User: The target is a rhodanese-like domain-containing protein from Myxococcia: MPQQCDWDISVEDLKALLDRDAKFEFIDVREEGEFAVSNLGAELVPLSTVPERITTLDPDAHIVVHCKSGGRSAHAVKIMRAHGFMNTWNVQGGMIAWIDRIDGSLPLG

The starting minibinder is: MYERLFREILKIIKRSKTKEEFRERFKRLLKEFAELLKGFNPERVYMLGEALYEGREIFTEEQAALLFEIFVAAQLRRIRRAAQ

In silico complex, binder last:
């Protein structure tokens, strides 16, 4: 269960960013059906569509990527960092960790 | 030239049963293409290769090609700016 990639942040770190209304690109790489059940207000970019999305992202932007459990988003972060998006972070544990530690009222998609 | 490297990457992805097998084959492939890749950031080259392998059942060949083309273009821009 430990580190999911070299560039993880915790759900607590994400909560802090959201609470202070920080400026960052917030991306959810789950599928539409999962997103429809519950989401954190991120932009939905299913993992298979990431190749197209990175052509339109600012490589200097602060980017935070999450998914259901952190695996798909770790893959997306690796892709982005390979392409020079050096301020890109994976939310460790994804929606599962968020529901467990931050907001247990959300259903899991 | 880069197109040939991309086709070779696809071949080793298909032939590899594990990520470790891919890494070993990819390392040898990169040595074969060392002149073509001169000046590229080696850490990012390995990251791209692994991401393509990990995405082998997610991305179409067309999407994998897009990732590779964007990557090559970005590396060449870096090299050109460093030469100025």
């Amino acid at each position: 269960m430990p580190q999911q990639c070299d560039w993880d942040i915790s759900v607590e770190d994400l909560k802090a960013l959201l609470d202070r209304d920080a400026k960052f690109e917030f991306i959810d790489v789950r599928e539409e059906g999962e997103f429809a059940v519950s989401n954190l207000g991120a932009e939905l970019v299913p993992l298979s569509t990431v190749p197209e999305r990175i052509t339109t992202l600012d490589p200097d932007a602060h980017i935070v990527v999450h998914c259901k459990s952190g695996g798909r988003s770790a893959h997306a972060v690796k892709i982005m960092r390979a392409h020079g998006f050096m301020n890109t972070w994976n939310v460790q544990g994804g929606m599962i960790a968020w529901i467990d530690r931050i907001d247990g009222s959300l259903p899991l998609g | 030239m880069y197109e040939r490297l991309f086709r070779e990457i696809l071949k080793i992805i298909k032939r590899s049963k594990t990520k470790e097998e891919f890494r070993e084959r990819f390392k040898r492939l990169l040595k074969e293409f060392a002149e073509l890749l001169k000046g590229f950031n080696p850490e990012r080259v390995y990251m791209l290769g692994e991401a393509l392998y990990e995405g082998r059942e997610i991305f179409t060949e067309e999407q994998a090609a897009l990732l590779f083309e964007i990557f090559v273009a970005a590396q060449l821009r870096r090299i050109r700016r460093a030469a100025q």

Model: All structures and outcomes here are computed predictions, and real binding may differ.

User: What does L48Y do in the binder's third helix?

Model: The variant scores below the starting design. L48 only grazes the target's A82 and H83. Tyrosine settles against H83 and binder R44 reaches target M86, but binder F71 loses target A82. The larger ring may disturb the packing beside it.

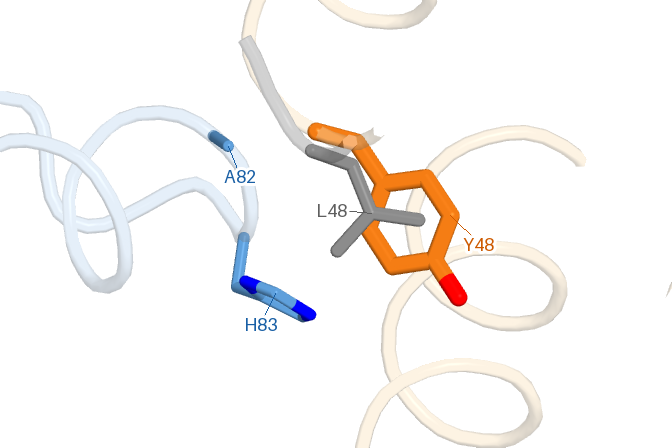
L48Y near target A82 and H83, with the old side chain gray, the new one orange and target residues blue. These views use one predicted model apiece and draw its polar contacts as dashes; the discussion ignores those that don't recur across predictions.

User: What about A51F, in the same helix?

Model: It scores far below the start. A51 lies against the target's K78 and I79, and its backbone hydrogen-bonds to target H75. With phenylalanine, the binder cannot be placed reliably, which suggests there is too little room for a ring.

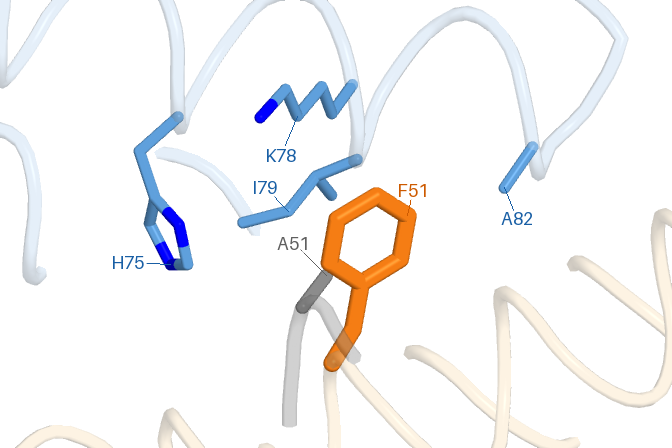
A51F with target H75, K78, I79 and A82.

User: How does L66E fare in the fourth helix?

Model: This mutation scores far below the start. Leucine rests on the target's P51 and E52, which glutamate hardly reaches, and binder A51 loses its hydrogen bond to target H75. A carboxylate is probably a poor partner for a nonpolar proline and another acid.

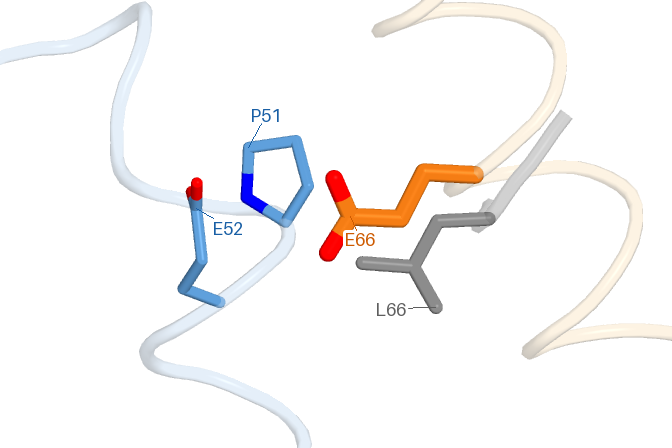
L66E with target P51 and E52.

User: And L66W?

Model: Tryptophan scores below the original leucine. It meets the target's T55 in place of P51 and E52, while binder I70 loses T55 and binder Q63 loses P51. Being hydrophobic seems insufficient here without the size and shape to fit.

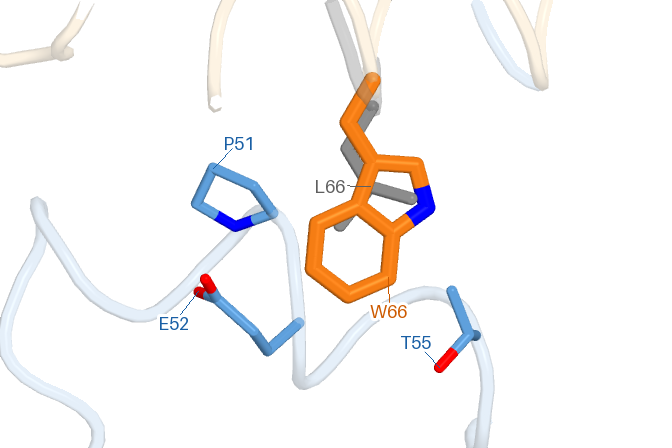
L66W with target P51, E52 and T55.

User: What happens with F59M, in the loop between those helices?

Model: The result is a score far below the start. F59 spans the target's S48, P51 and I79, whereas methionine merely brushes P51. Binder Q63 also loses its contact with target P51 and its hydrogen bond to target E52. A slim, flexible chain apparently cannot replace the broad ring.

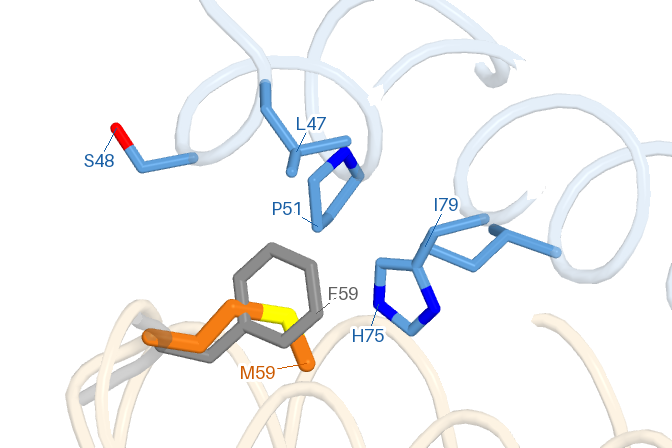
F59M with target L47, S48, P51, H75 and I79.

User: How about L67V in the fourth helix?

Model: It scores far below the starting design. Valine keeps leucine's contact with target P51 and its backbone hydrogen bond to target H83, but no longer presses against that histidine. Several other contacts rearrange. Leucine's extra reach probably lets it cover both residues.

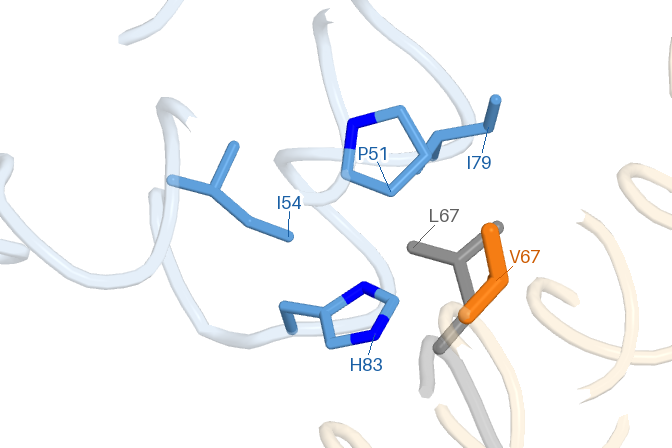
L67V with target P51, I54, I79 and H83.

User: What does R44Q do in the third helix?

Model: This variant scores above the start and becomes the best design so far. Glutamine retains arginine's contact with target A82 and adds a hydrogen bond to the backbone of target R81. That bond may explain the gain, as may removing a positive charge near the target's arginine.

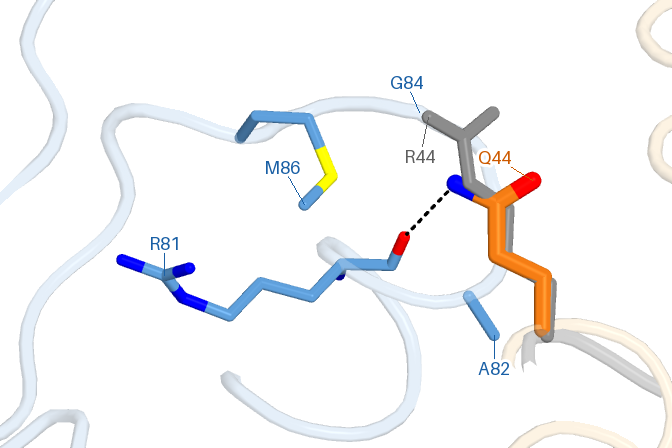
R44Q with target R81, A82, G84 and M86.

User: With Q44 in place, what about M47Q, one turn along?

Model: It scores below the best design so far. Methionine touches the target's W7, R81 and A82, while glutamine keeps only A82. A polar amide likely suits the tryptophan ring and arginine's hydrocarbon stem less well than methionine does.

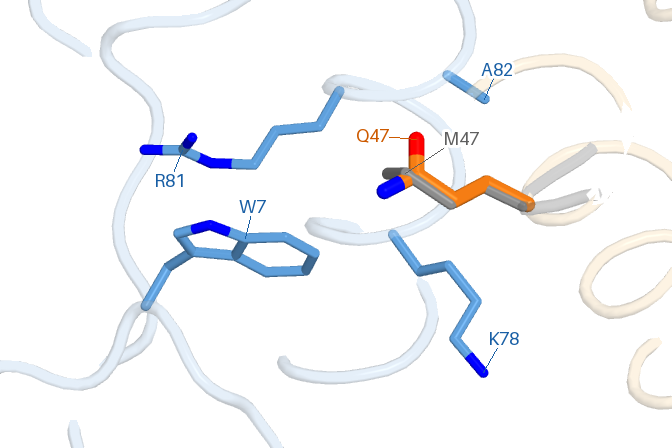
M47Q with target W7, K78, R81 and A82.

User: And F59I, back in the loop?

Model: Isoleucine scores far below phenylalanine. The prediction gives no dependable arrangement of the complex, so new contacts cannot be read. A shorter, branched chain may fail to cover the target's S48, P51 and I79 as the ring does.

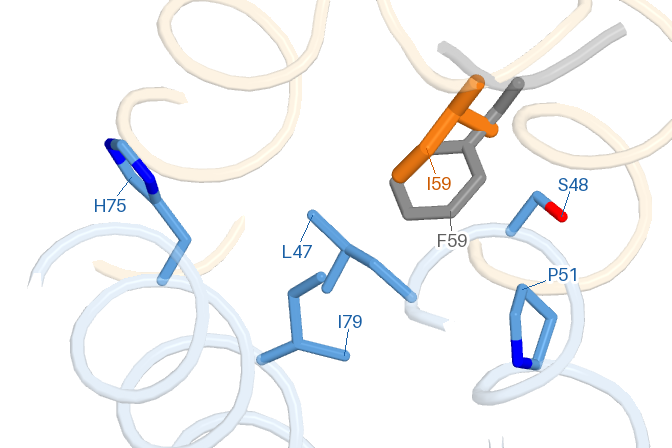
F59I with target L47, S48, P51, H75 and I79.

User: What comes of Q75L in the fourth helix?

Model: The variant scores far below the best design so far. Q75 only skims target A82, and leucine makes no lasting contact with the target. Binder Q44 also slips off A82, but these small changes do not explain so large a drop.

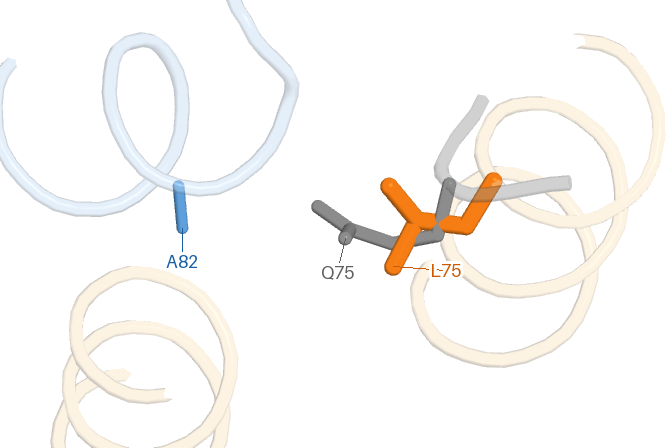
Q75L with target A82.

User: How does the loop respond to F59V?

Model: With valine, the design scores far below the best so far. Phenylalanine's contacts with the target's S48, P51 and I79 disappear, and valine forms no stable ones. Other binder residues gain and lose contacts, with L67 reaching target I79. Together with methionine and isoleucine, this points to a need for the ring's size and flat shape.

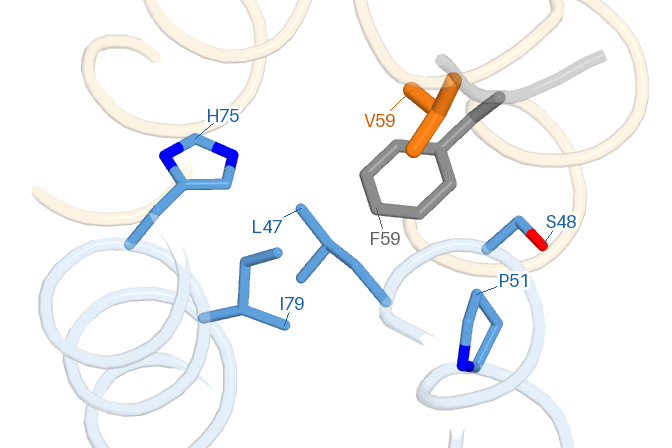
F59V with target L47, S48, P51, H75 and I79.

User: What about A74R in the fourth helix?

Model: It scores above the best design so far and is carried forward with R44Q. Alanine has no consistent contact with the target, whereas arginine hydrogen-bonds to the backbone of target H83. Its length plausibly brings a donor to a carbonyl that was out of reach.

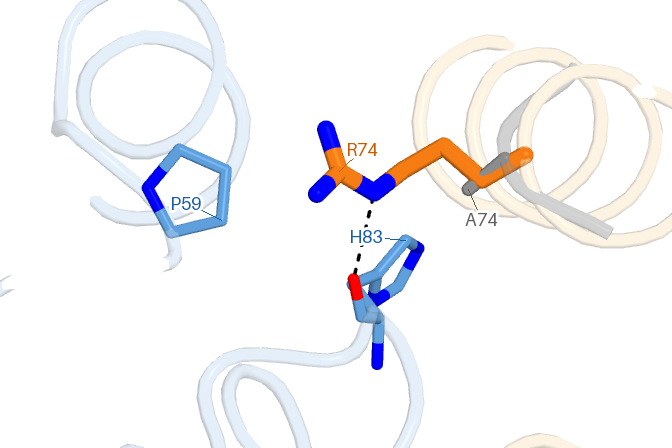
A74R with target P59 and H83.

User: What does E50N do in the third helix?

Model: This one scores far below the best design so far. E50 forms a salt bridge with target K78, and the shorter, neutral asparagine holds no contact. Binder A51 also loses K78, and binder Q63 loses its bond to target E52. Binder K19 no longer sits near the like charge of K78, but that relief seems too small to offset the losses.

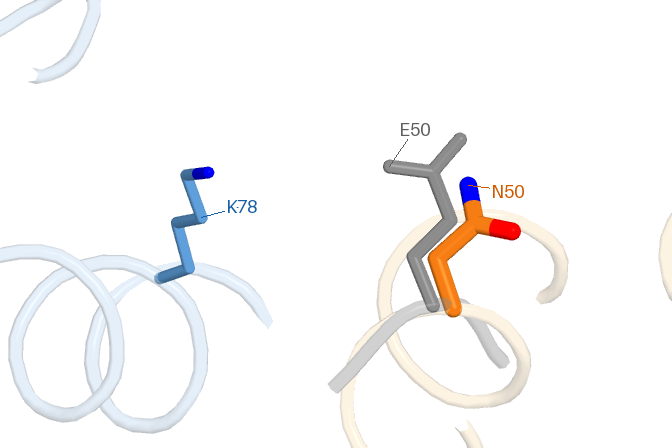
E50N with target K78.

User: And A51M, next door?

Model: Methionine scores far below alanine. It still lies against the target's K78 and I79, but the backbone hydrogen bond to target H75 is gone, and binder Q63 loses target P51. As with phenylalanine, added bulk probably prevents the helices from approaching closely.

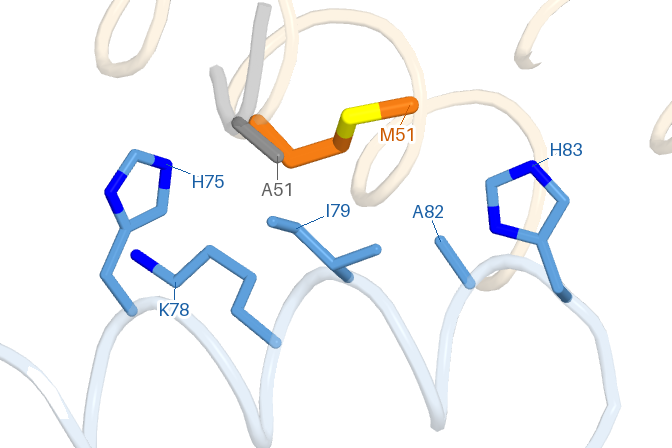
A51M with target H75, K78, I79, A82 and H83.

User: How does I70T fare in the fourth helix?

Model: The variant scores above the best design so far, so I70T joins R44Q and A74R. In the preceding design, isoleucine touches the target's I54 and H83. Threonine keeps only H83, and binder R74 loses its hydrogen bond to that residue's backbone. A smaller, more polar side chain may suit this spot, but the contacts do not account for the gain.

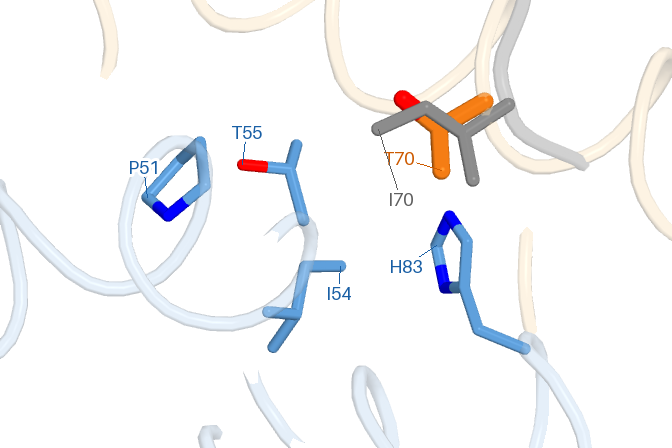
I70T with target P51, I54, T55 and H83.

User: What about I58V, at the end of the third helix?

Model: It scores about level with the best design so far, and I58 stays. Both side chains rest on the target's L47 and S48, so the extra carbon appears to matter little. Elsewhere, binder L67 gains target I79, while binder Q63 loses its hydrogen bond to target E52.

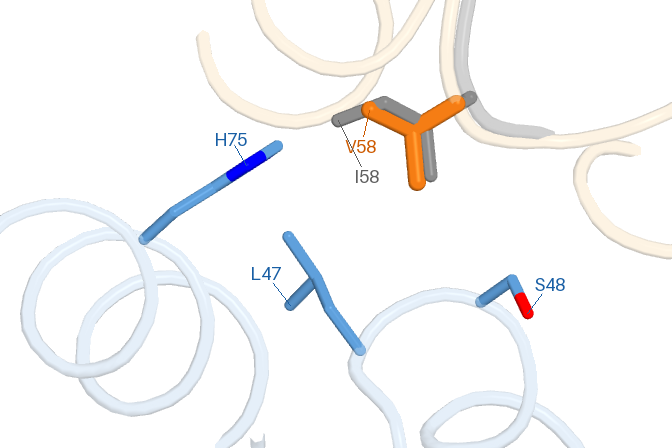
I58V with target L47, S48 and H75.

User: Which design is best overall?

Model: The one carrying R44Q, I70T and A74R, which scores far above the start and has a confidently predicted interface: MYERLFREILKIIKRSKTKEEFRERFKRLLKEFAELLKGFNPEQVYMLGEALYEGREIFTEEQAALLFETFVARQLRRIRRAAQ

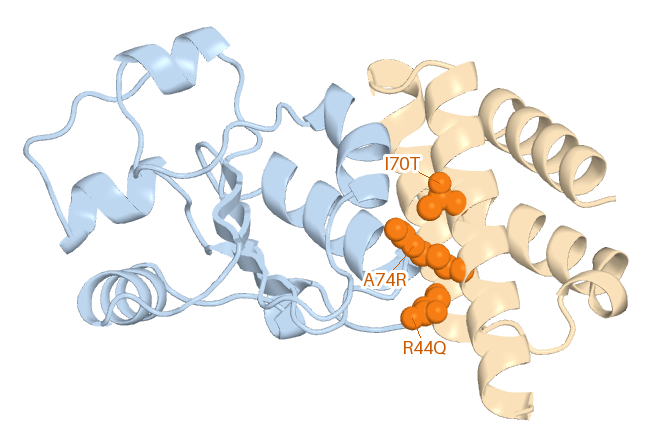
The final complex, with the target pale blue, the binder pale orange and the side chains changed by R44Q, I70T and A74R as orange spheres.

User: What does this target want from a binder?

Model: The predictions favor a closely fitted, largely nonpolar center. On the binder, that means phenylalanine at 59 over the target's S48, P51 and I79, leucines at 66 and 67 around target P51 and H83, and methionine at 47 against target W7, R81 and A82. Small alanine suits binder position 51, beside an acidic E50 that pairs with target K78. Position 58 accepts isoleucine or valine.

Around that center, they favor polar side chains on the binder: glutamine at 44, threonine at 70 and arginine at 74. The exact hydrogen bonds are less certain. In the final model, Q44 keeps only its contact with target A82, while R74 bonds to the backbone of target I54 and lies against target H83 and F85.

The predictions argue against adding bulk at binder positions 48, 51 or 66, trading the ring at 59 for an aliphatic chain, shortening L67, placing an acid at 66 or an amide at 47, and neutralizing E50. They also favor keeping Q75 over leucine, although it makes little contact with the target.